# Minibinder changes against a putative pre-16S rRNA nuclease

The target was a putative pre-16S rRNA nuclease from Bacillota, possibly a single domain of the protein.

Target sequence: MFKPVLGLDLGLNTLGIAVSRSGHLVTGLANLHFPRGQFASAYTAVVKLAEKEMVGTIVLGRPCYPSGDPTEMTFVAEEFAKVLRTQLDRAGLNRVEIQLQDEQGSTLEAAANLHELGLNAKKQKPMIDRAAAEVILTRWLGDHGYDIWR

Starting binder sequence: MSRRERILSIYFSVLPVLEKLIEYDLYDKLSEESIKRLEKSIRRMEELLEEDPTNSEEYRQFVKYFRKANKLLGIVREEFEEVQERKRRAA

Modelled complex:
């Protein structure tokens, strides 16, 4: 039986969240907002959501240059994953896996997807992180052989 | 009522509401109860799509409908939260 997968797009002030409950459909859930670099509420929200959705895997975007070289945000994302692992374990969610997914160009792809719906740039801004989480999760599912409905 | 008819019924009842909320900037007229009803309707649409994961052209069209409604719902939810935050600061 498929276990739901969360996709996460971490920024310094935001966390975009998407879910796939079937492996076929990717659904944007939320954009969390918090003070720059203060991730406590993000950890709490992700743990609560992983429990509520009975998640098997959390896929966190790993931002990098097109070459694959790390950026400053790469290290922030990796540290976020380490703390999230601890928070999940403390919550009794030891079986939930965390995987990093390279997210080269995910923001540009997310913006293009929103533009396709006829949303102008002004309406796109509040949606961009959630849309980026959808791209990250879509890529991960595709890499793992799932038939994603586009 | 068939699964097809239920999906379409939800979409065409919800989409115009979401479009009007966004077009006319009506976020301060929403209640948490009202937006939760919209969210529940769109979640039900998602459930119907996933109950029989058919890979037909018709269901691919329904997936596009769902994605549009869900993206508009996300805009409405975010704008609603912004209005609620402004109300809390003013109080």
């Amino acid at each position: 039986m498929f276990k739901p997968v969360l996709g996460l797009d971490l920024g310094l002030n935001t966390l975009g969240i998407a879910v796939s409950r079937s492996g076929h459909l990717v659904t944007g859930l939320a954009n969390l907002h918090f003070p720059r670099g203060q991730f406590a509420s993000a950890y709490t929200a992700v743990v609560k959501l992983a429990e509520k959705e009975m998640v098997g895997t959390i896929v966190l975007g790993r931002p990098c240059y097109p070459s694959g070289d790390p950026t400053e945000m790469t290290f922030v994302a990796e540290e976020f994953a380490k703390v999230l692992r601890t928070q999940l374990d403390r919550a009794g969610l030891n079986r939930v896996e965390i995987q990093l997914q390279d997210e080269q160009g995910s923001t540009l792809e997310a913006a293009a997807n929103l533009h396709e719906l006829g949303l102008n740039a002004k309406k796109q801004k509040p949606m961009i992180d959630r849309a980026a989480a959808e791209v990250i999760l879509t890529r991960w599912l595709g890499d793992h052989g799932y038939d994603i409905w586009r | 009522m068939s699964r097809r008819e239920r999906i379409l019924s939800i979409y065409f009842s919800v989409l115009p509401v979401l479009e009007k909320l966004i077009e006319y900037d009506l976020y301060d007229k929403l209640s948490e109860e009202s937006i939760k009803r919209l969210e529940k309707s769109i979640r039900r649409m998602e459930e119907l799509l996933e109950e029989d994961p058919t890979n037909s052209e018709e269901y691919r069209q329904f997936v596009k409908y769902f994605r549009k409604a869900n993206k508009l719902l996300g805009i409405v939810r975010e704008e609603f939260e912004e209005v609620q935050e402004r109300k809390r600061r003013a109080a």

All structures and effects on binding described here are estimates from a structure prediction model, and none was measured.

## Helix 3 and its neighbors

The change F66->H, in the binder's helix 3, was expected to hurt binding relative to the starting design, which remained the parent (the best design so far). F66 had rested against target L25 and T27, and with histidine the model could not place the binder reliably. A smaller, more polar ring probably covered this largely nonpolar patch less well.

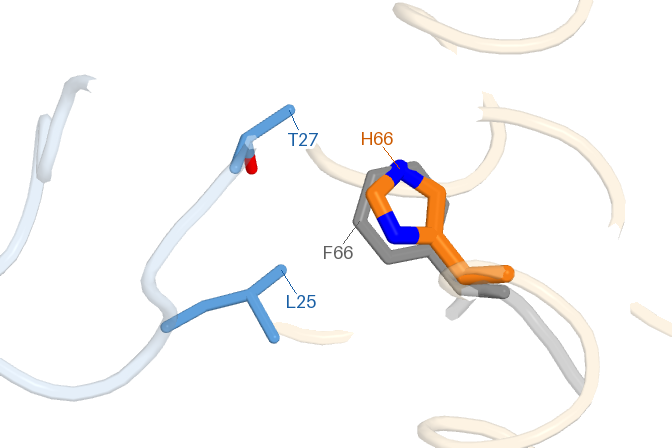
The F66->H change beside target L25 and T27, with the old side chain in gray, the new one in orange and target residues in blue. Here and below, any dashes link polar atoms that lie close in one sampled model; the description keeps to bonds found in a majority of the models.

Together, T54->I in a loop and I75->L in helix 3 were expected to help, and this variant became the parent. Position 54 only grazed target W149 with either residue. At position 75, isoleucine had contacted target L119 and M127, whereas leucine contacted K123 and M127. Elsewhere, binder K68 met target L117 and the backbone of binder G74 formed a hydrogen bond to target R130, while binder E78 lost its bond to target N31. Leucine may have fitted better, but neither change was tested alone.

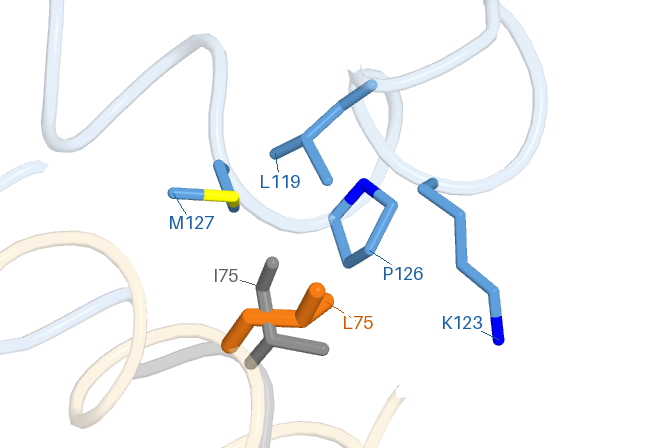
The I75->L change with target L119, K123, P126 and M127.

A variant combining R43->L in helix 2 with L75->V was predicted to hurt, and it had no dependable binding position. Binder R43 had lain against target R21 despite their like charges, so leucine removed a possible repulsion. Valine may have been too short to reach target K123 and M127, although either change could have caused the loss.

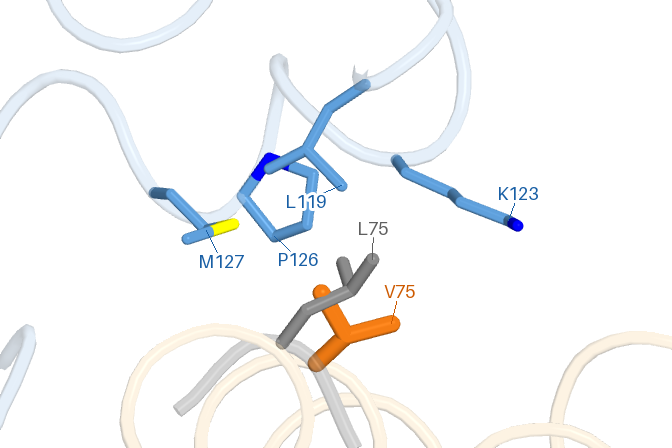
The L75->V change with target L119, K123, P126 and M127.

V63->R, in helix 3, was expected to hurt greatly. The valine had nestled against target L25 and W149, and the variant could not be docked with confidence. A long, charged side chain was probably a poor match for this hydrophobic spot, which also lay near the positive target R150.

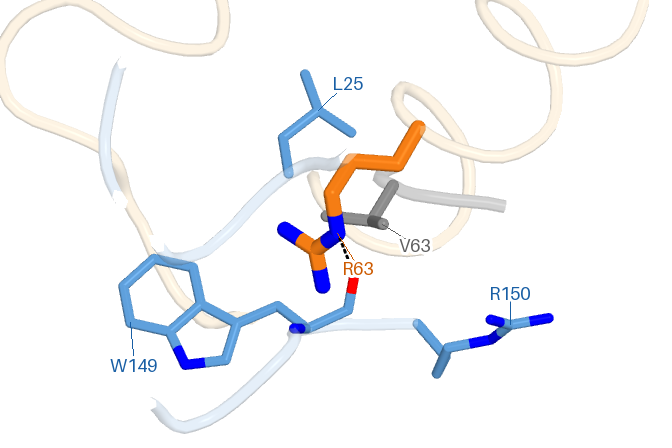
The V63->R change with target L25, W149 and R150.

A large predicted loss followed from K68->Y, also in helix 3. The lysine had leaned on target L117, and with tyrosine the binder's placement became uncertain. The rigid ring may not have fitted where a flexible chain did, but that contact alone did not explain the size of the effect.

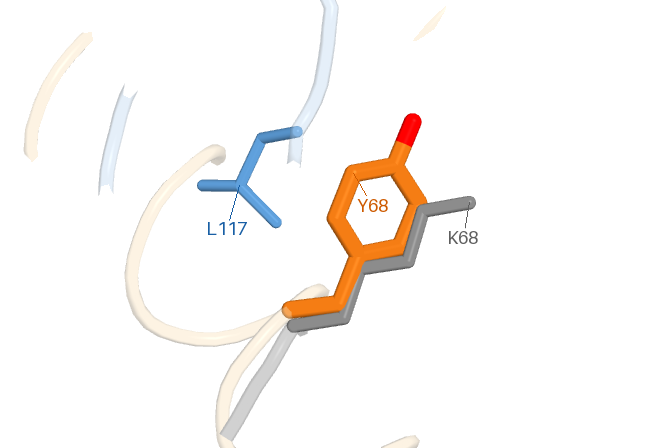
The K68->Y change beside target L117.

## Helix 2 and the far end of helix 3

Shortening a helix 2 side chain with E50->S was expected to hurt. The glutamate had formed a hydrogen bond to target S22 and touched both S22 and L25. No trustworthy complex emerged with serine, which can form hydrogen bonds but probably lacked the reach to make these contacts.

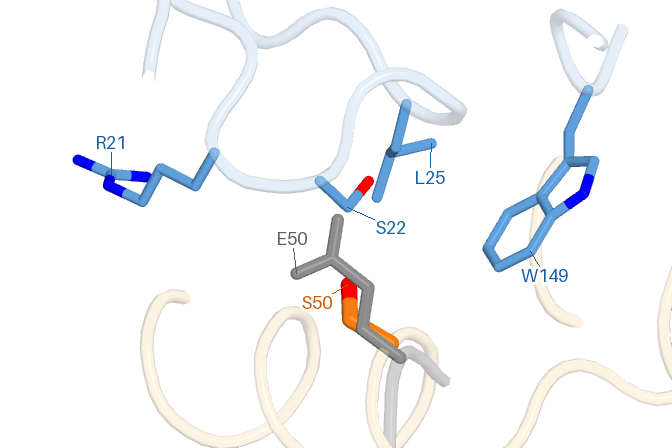
The E50->S change with target R21, S22, L25 and W149.

I35->V, in the same helix, left predicted binding about the same, and the parent was kept. Neither residue made a consistent contact with the target. Binder E78 no longer packed against target H33, with no evident cost.

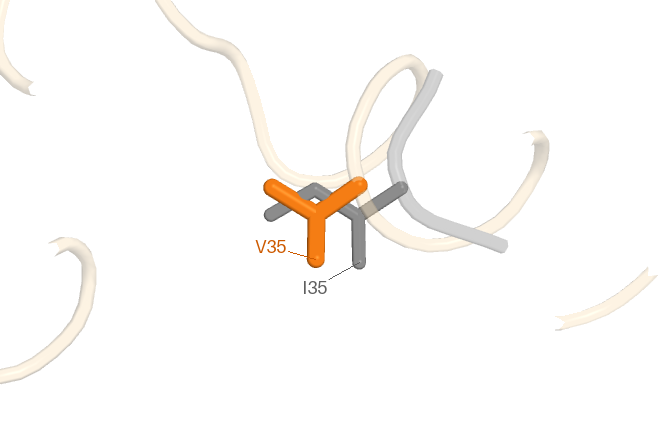
The I35->V change, with no target residue near enough to be drawn.

The charge reversal E78->R, in helix 3, was expected to hurt severely. The glutamate had been hydrogen-bonded to target H33 and had lain against H33 and P126. With arginine, the model found no convincing arrangement. Arginine cannot accept a hydrogen bond as a carboxylate does, and it may also have been repelled by nearby target R130.

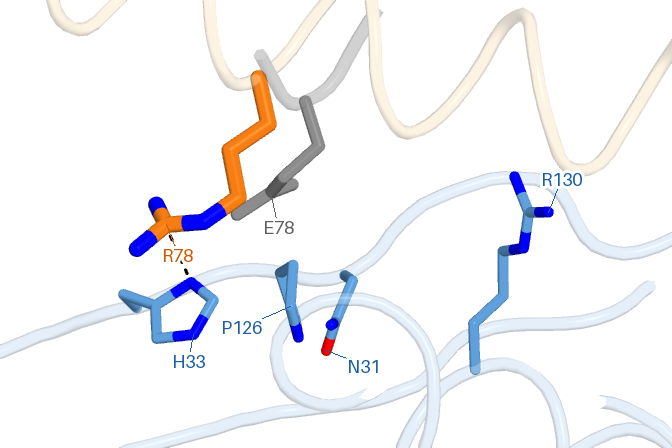
The E78->R change with target N31, H33, P126 and R130.

Two conservative changes, R6->K in helix 1 and R43->K in helix 2, were jointly expected to hurt. Position 6 had no lasting target contact before or after. K43 kept a positive charge near target R21 but no longer packed against it. Binder E50 also lost its packing against target S22, and two hydrogen bonds disappeared: binder R67 to the backbone of target W149, and the binder G74 backbone to target R130. These scattered losses suggested a small shift across the interface.

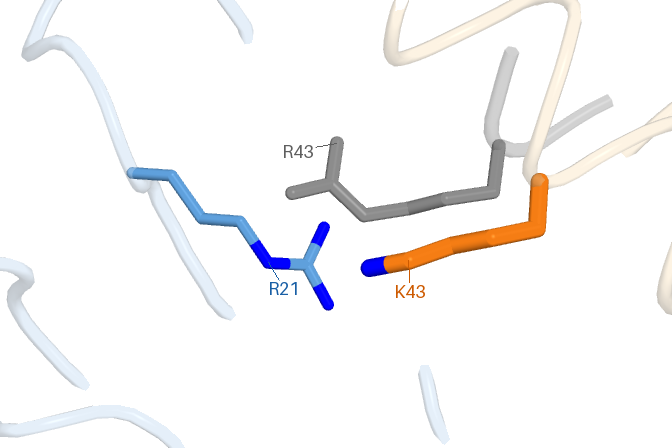
The R43->K change beside target R21.

Pairing R43->K with E78->S was predicted to hurt badly and left the binding mode unresolved. In the parent, R43 had touched target R21, and E78 had engaged target H33 and P126. Serine lacked the glutamate's length and charge, making it a plausible cause, though its effect was not isolated.

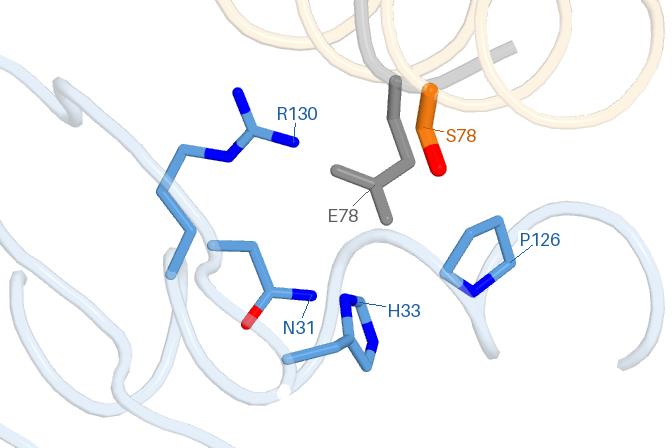
The E78->S change with target N31, H33, P126 and R130.

## Helix 3 near target L117 and L119

L72->F was expected to help, and it was carried forward in the new parent. The leucine had made no regular contact with the target, whereas phenylalanine reached target L119. Binder E78 gained packing against target N31, while binder V63 lost contact with target L25. The larger ring probably helped by covering additional hydrophobic surface.

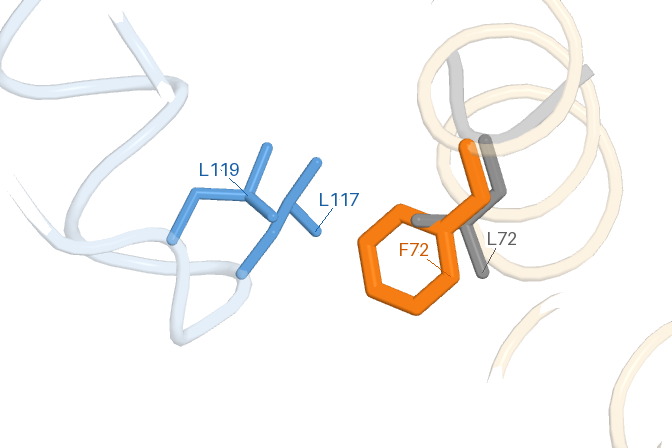
The L72->F change with target L117 and L119.

At the adjacent position, K71->T was expected to help greatly, and this variant became the parent in turn. The lysine had packed against target L114 and L117 and formed a salt bridge with target E134. Threonine kept only the L117 contact. However, binder N55 gained a hydrogen bond to target D147, and binder V63 returned to target L25. The shorter side chain may have let the whole binder settle more favorably, outweighing the lost salt bridge.

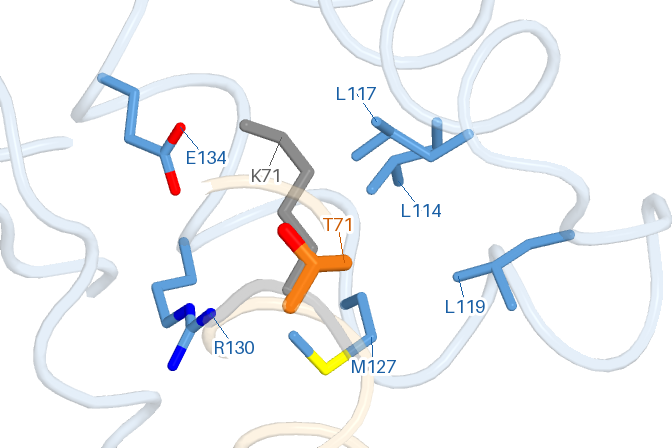
The K71->T change with target L114, L117, L119, M127, R130 and E134.

## The target surface around R21 and L25

In helix 2, L49->K was predicted to hurt. The leucine had only brushed target L25 and W149. Lysine packed against W149, as did binder Y59, but the neighboring binder E50 lost its hydrogen bond to target S22 and its packing against S22 and L25. The lysine may have drawn E50 away, at a cost that the new contacts did not repay.

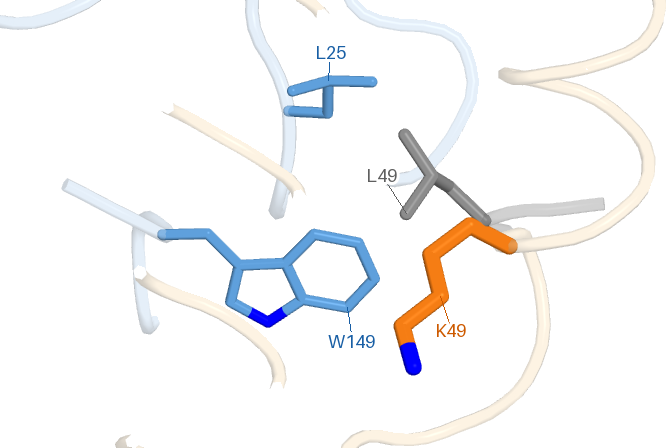
The L49->K change with target L25 and W149.

On its own, R43->K was expected to make little difference, and it was not adopted. Lysine again stayed near the like-charged target R21 without packing against it, and binder E50 lost its packing against target S22. This suggested that R43->K was not the main cause of the earlier paired losses, although the parent had changed since then.

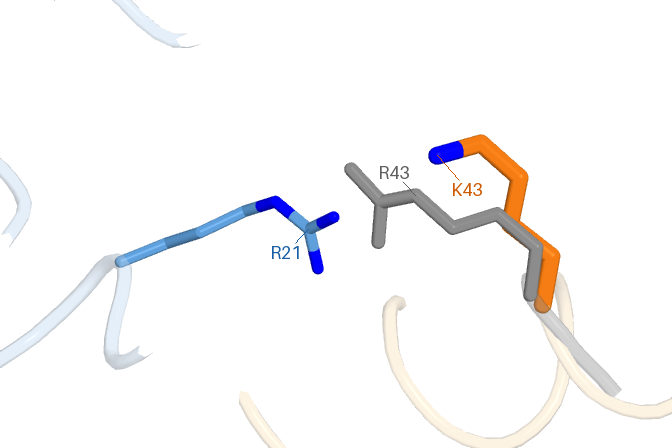
The R43->K change, made alone, beside target R21.

The combination of E46->W in helix 2 and E78->I in helix 3 was expected to hurt. Tryptophan contacted target V19, R21, T27 and L29 and kept a hydrogen bond to T27, but it gave up the glutamate's salt bridge with R21 and contact with L25. Isoleucine touched target P126 but could not replace the hydrogen bonds from E78 to target N31 and H33. Binder K64 and F72 gained contacts with target R150 and L117, respectively, while binder R43 and E50 lost packing against target R21 and S22. The added nonpolar contact apparently did not offset the lost polar interactions, though the two changes could not be separated.

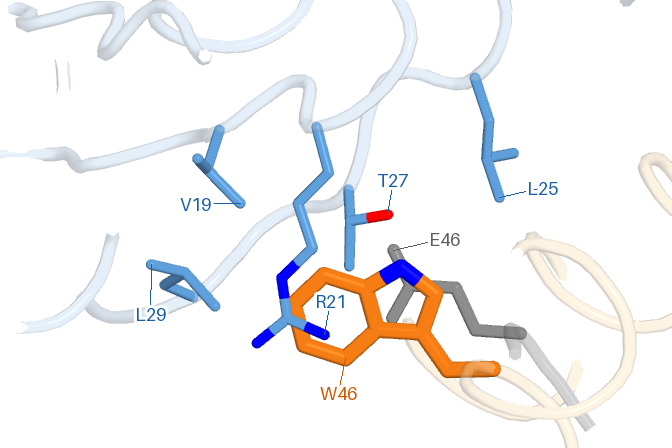
The E46->W change with target V19, R21, L25, T27 and L29.

## What the predictions favored

The best design carried T54->I, K71->T, L72->F and I75->L. It was expected to bind far better than the starting design, and its interface was modelled with confidence.

Best binder sequence: MSRRERILSIYFSVLPVLEKLIEYDLYDKLSEESIKRLEKSIRRMEELLEEDPINSEEYRQFVKYFRKANTFLGLVREEFEEVQERKRRAA

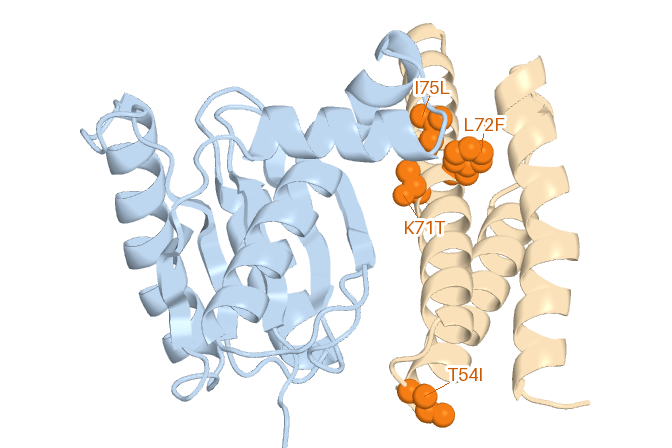
The whole final complex, with the target in pale blue, the binder in pale orange and side chains that differ from the start as orange spheres.

The predictions favored two nonpolar contact areas. In one, binder V63 and F66 covered target L25, T27 and W149. In the other, a short T71 met target L117, an aromatic F72 met L119, and L75 lay against K123, P126 and M127. The evidence for leucine at position 75 came only from paired changes.

Around these areas, the favored design kept glutamates with the reach for polar contacts: binder E46 with target R21 and T27, E50 with S22, and E78 with N31 and H33. Binder N55 and N70 added hydrogen bonds to target D147 and the G28 backbone, though neither was varied. Binder position 43 tolerated arginine or lysine in the best design.

The predictions argued against lysine at binder position 49, arginine at 63 or 78, histidine at 66, tyrosine at 68 and serine at 50. They also favored threonine over lysine at 71, despite the lysine's salt bridge. Every variant that replaced E46, E50 or E78 was expected to bind less well, even when it added nonpolar contacts.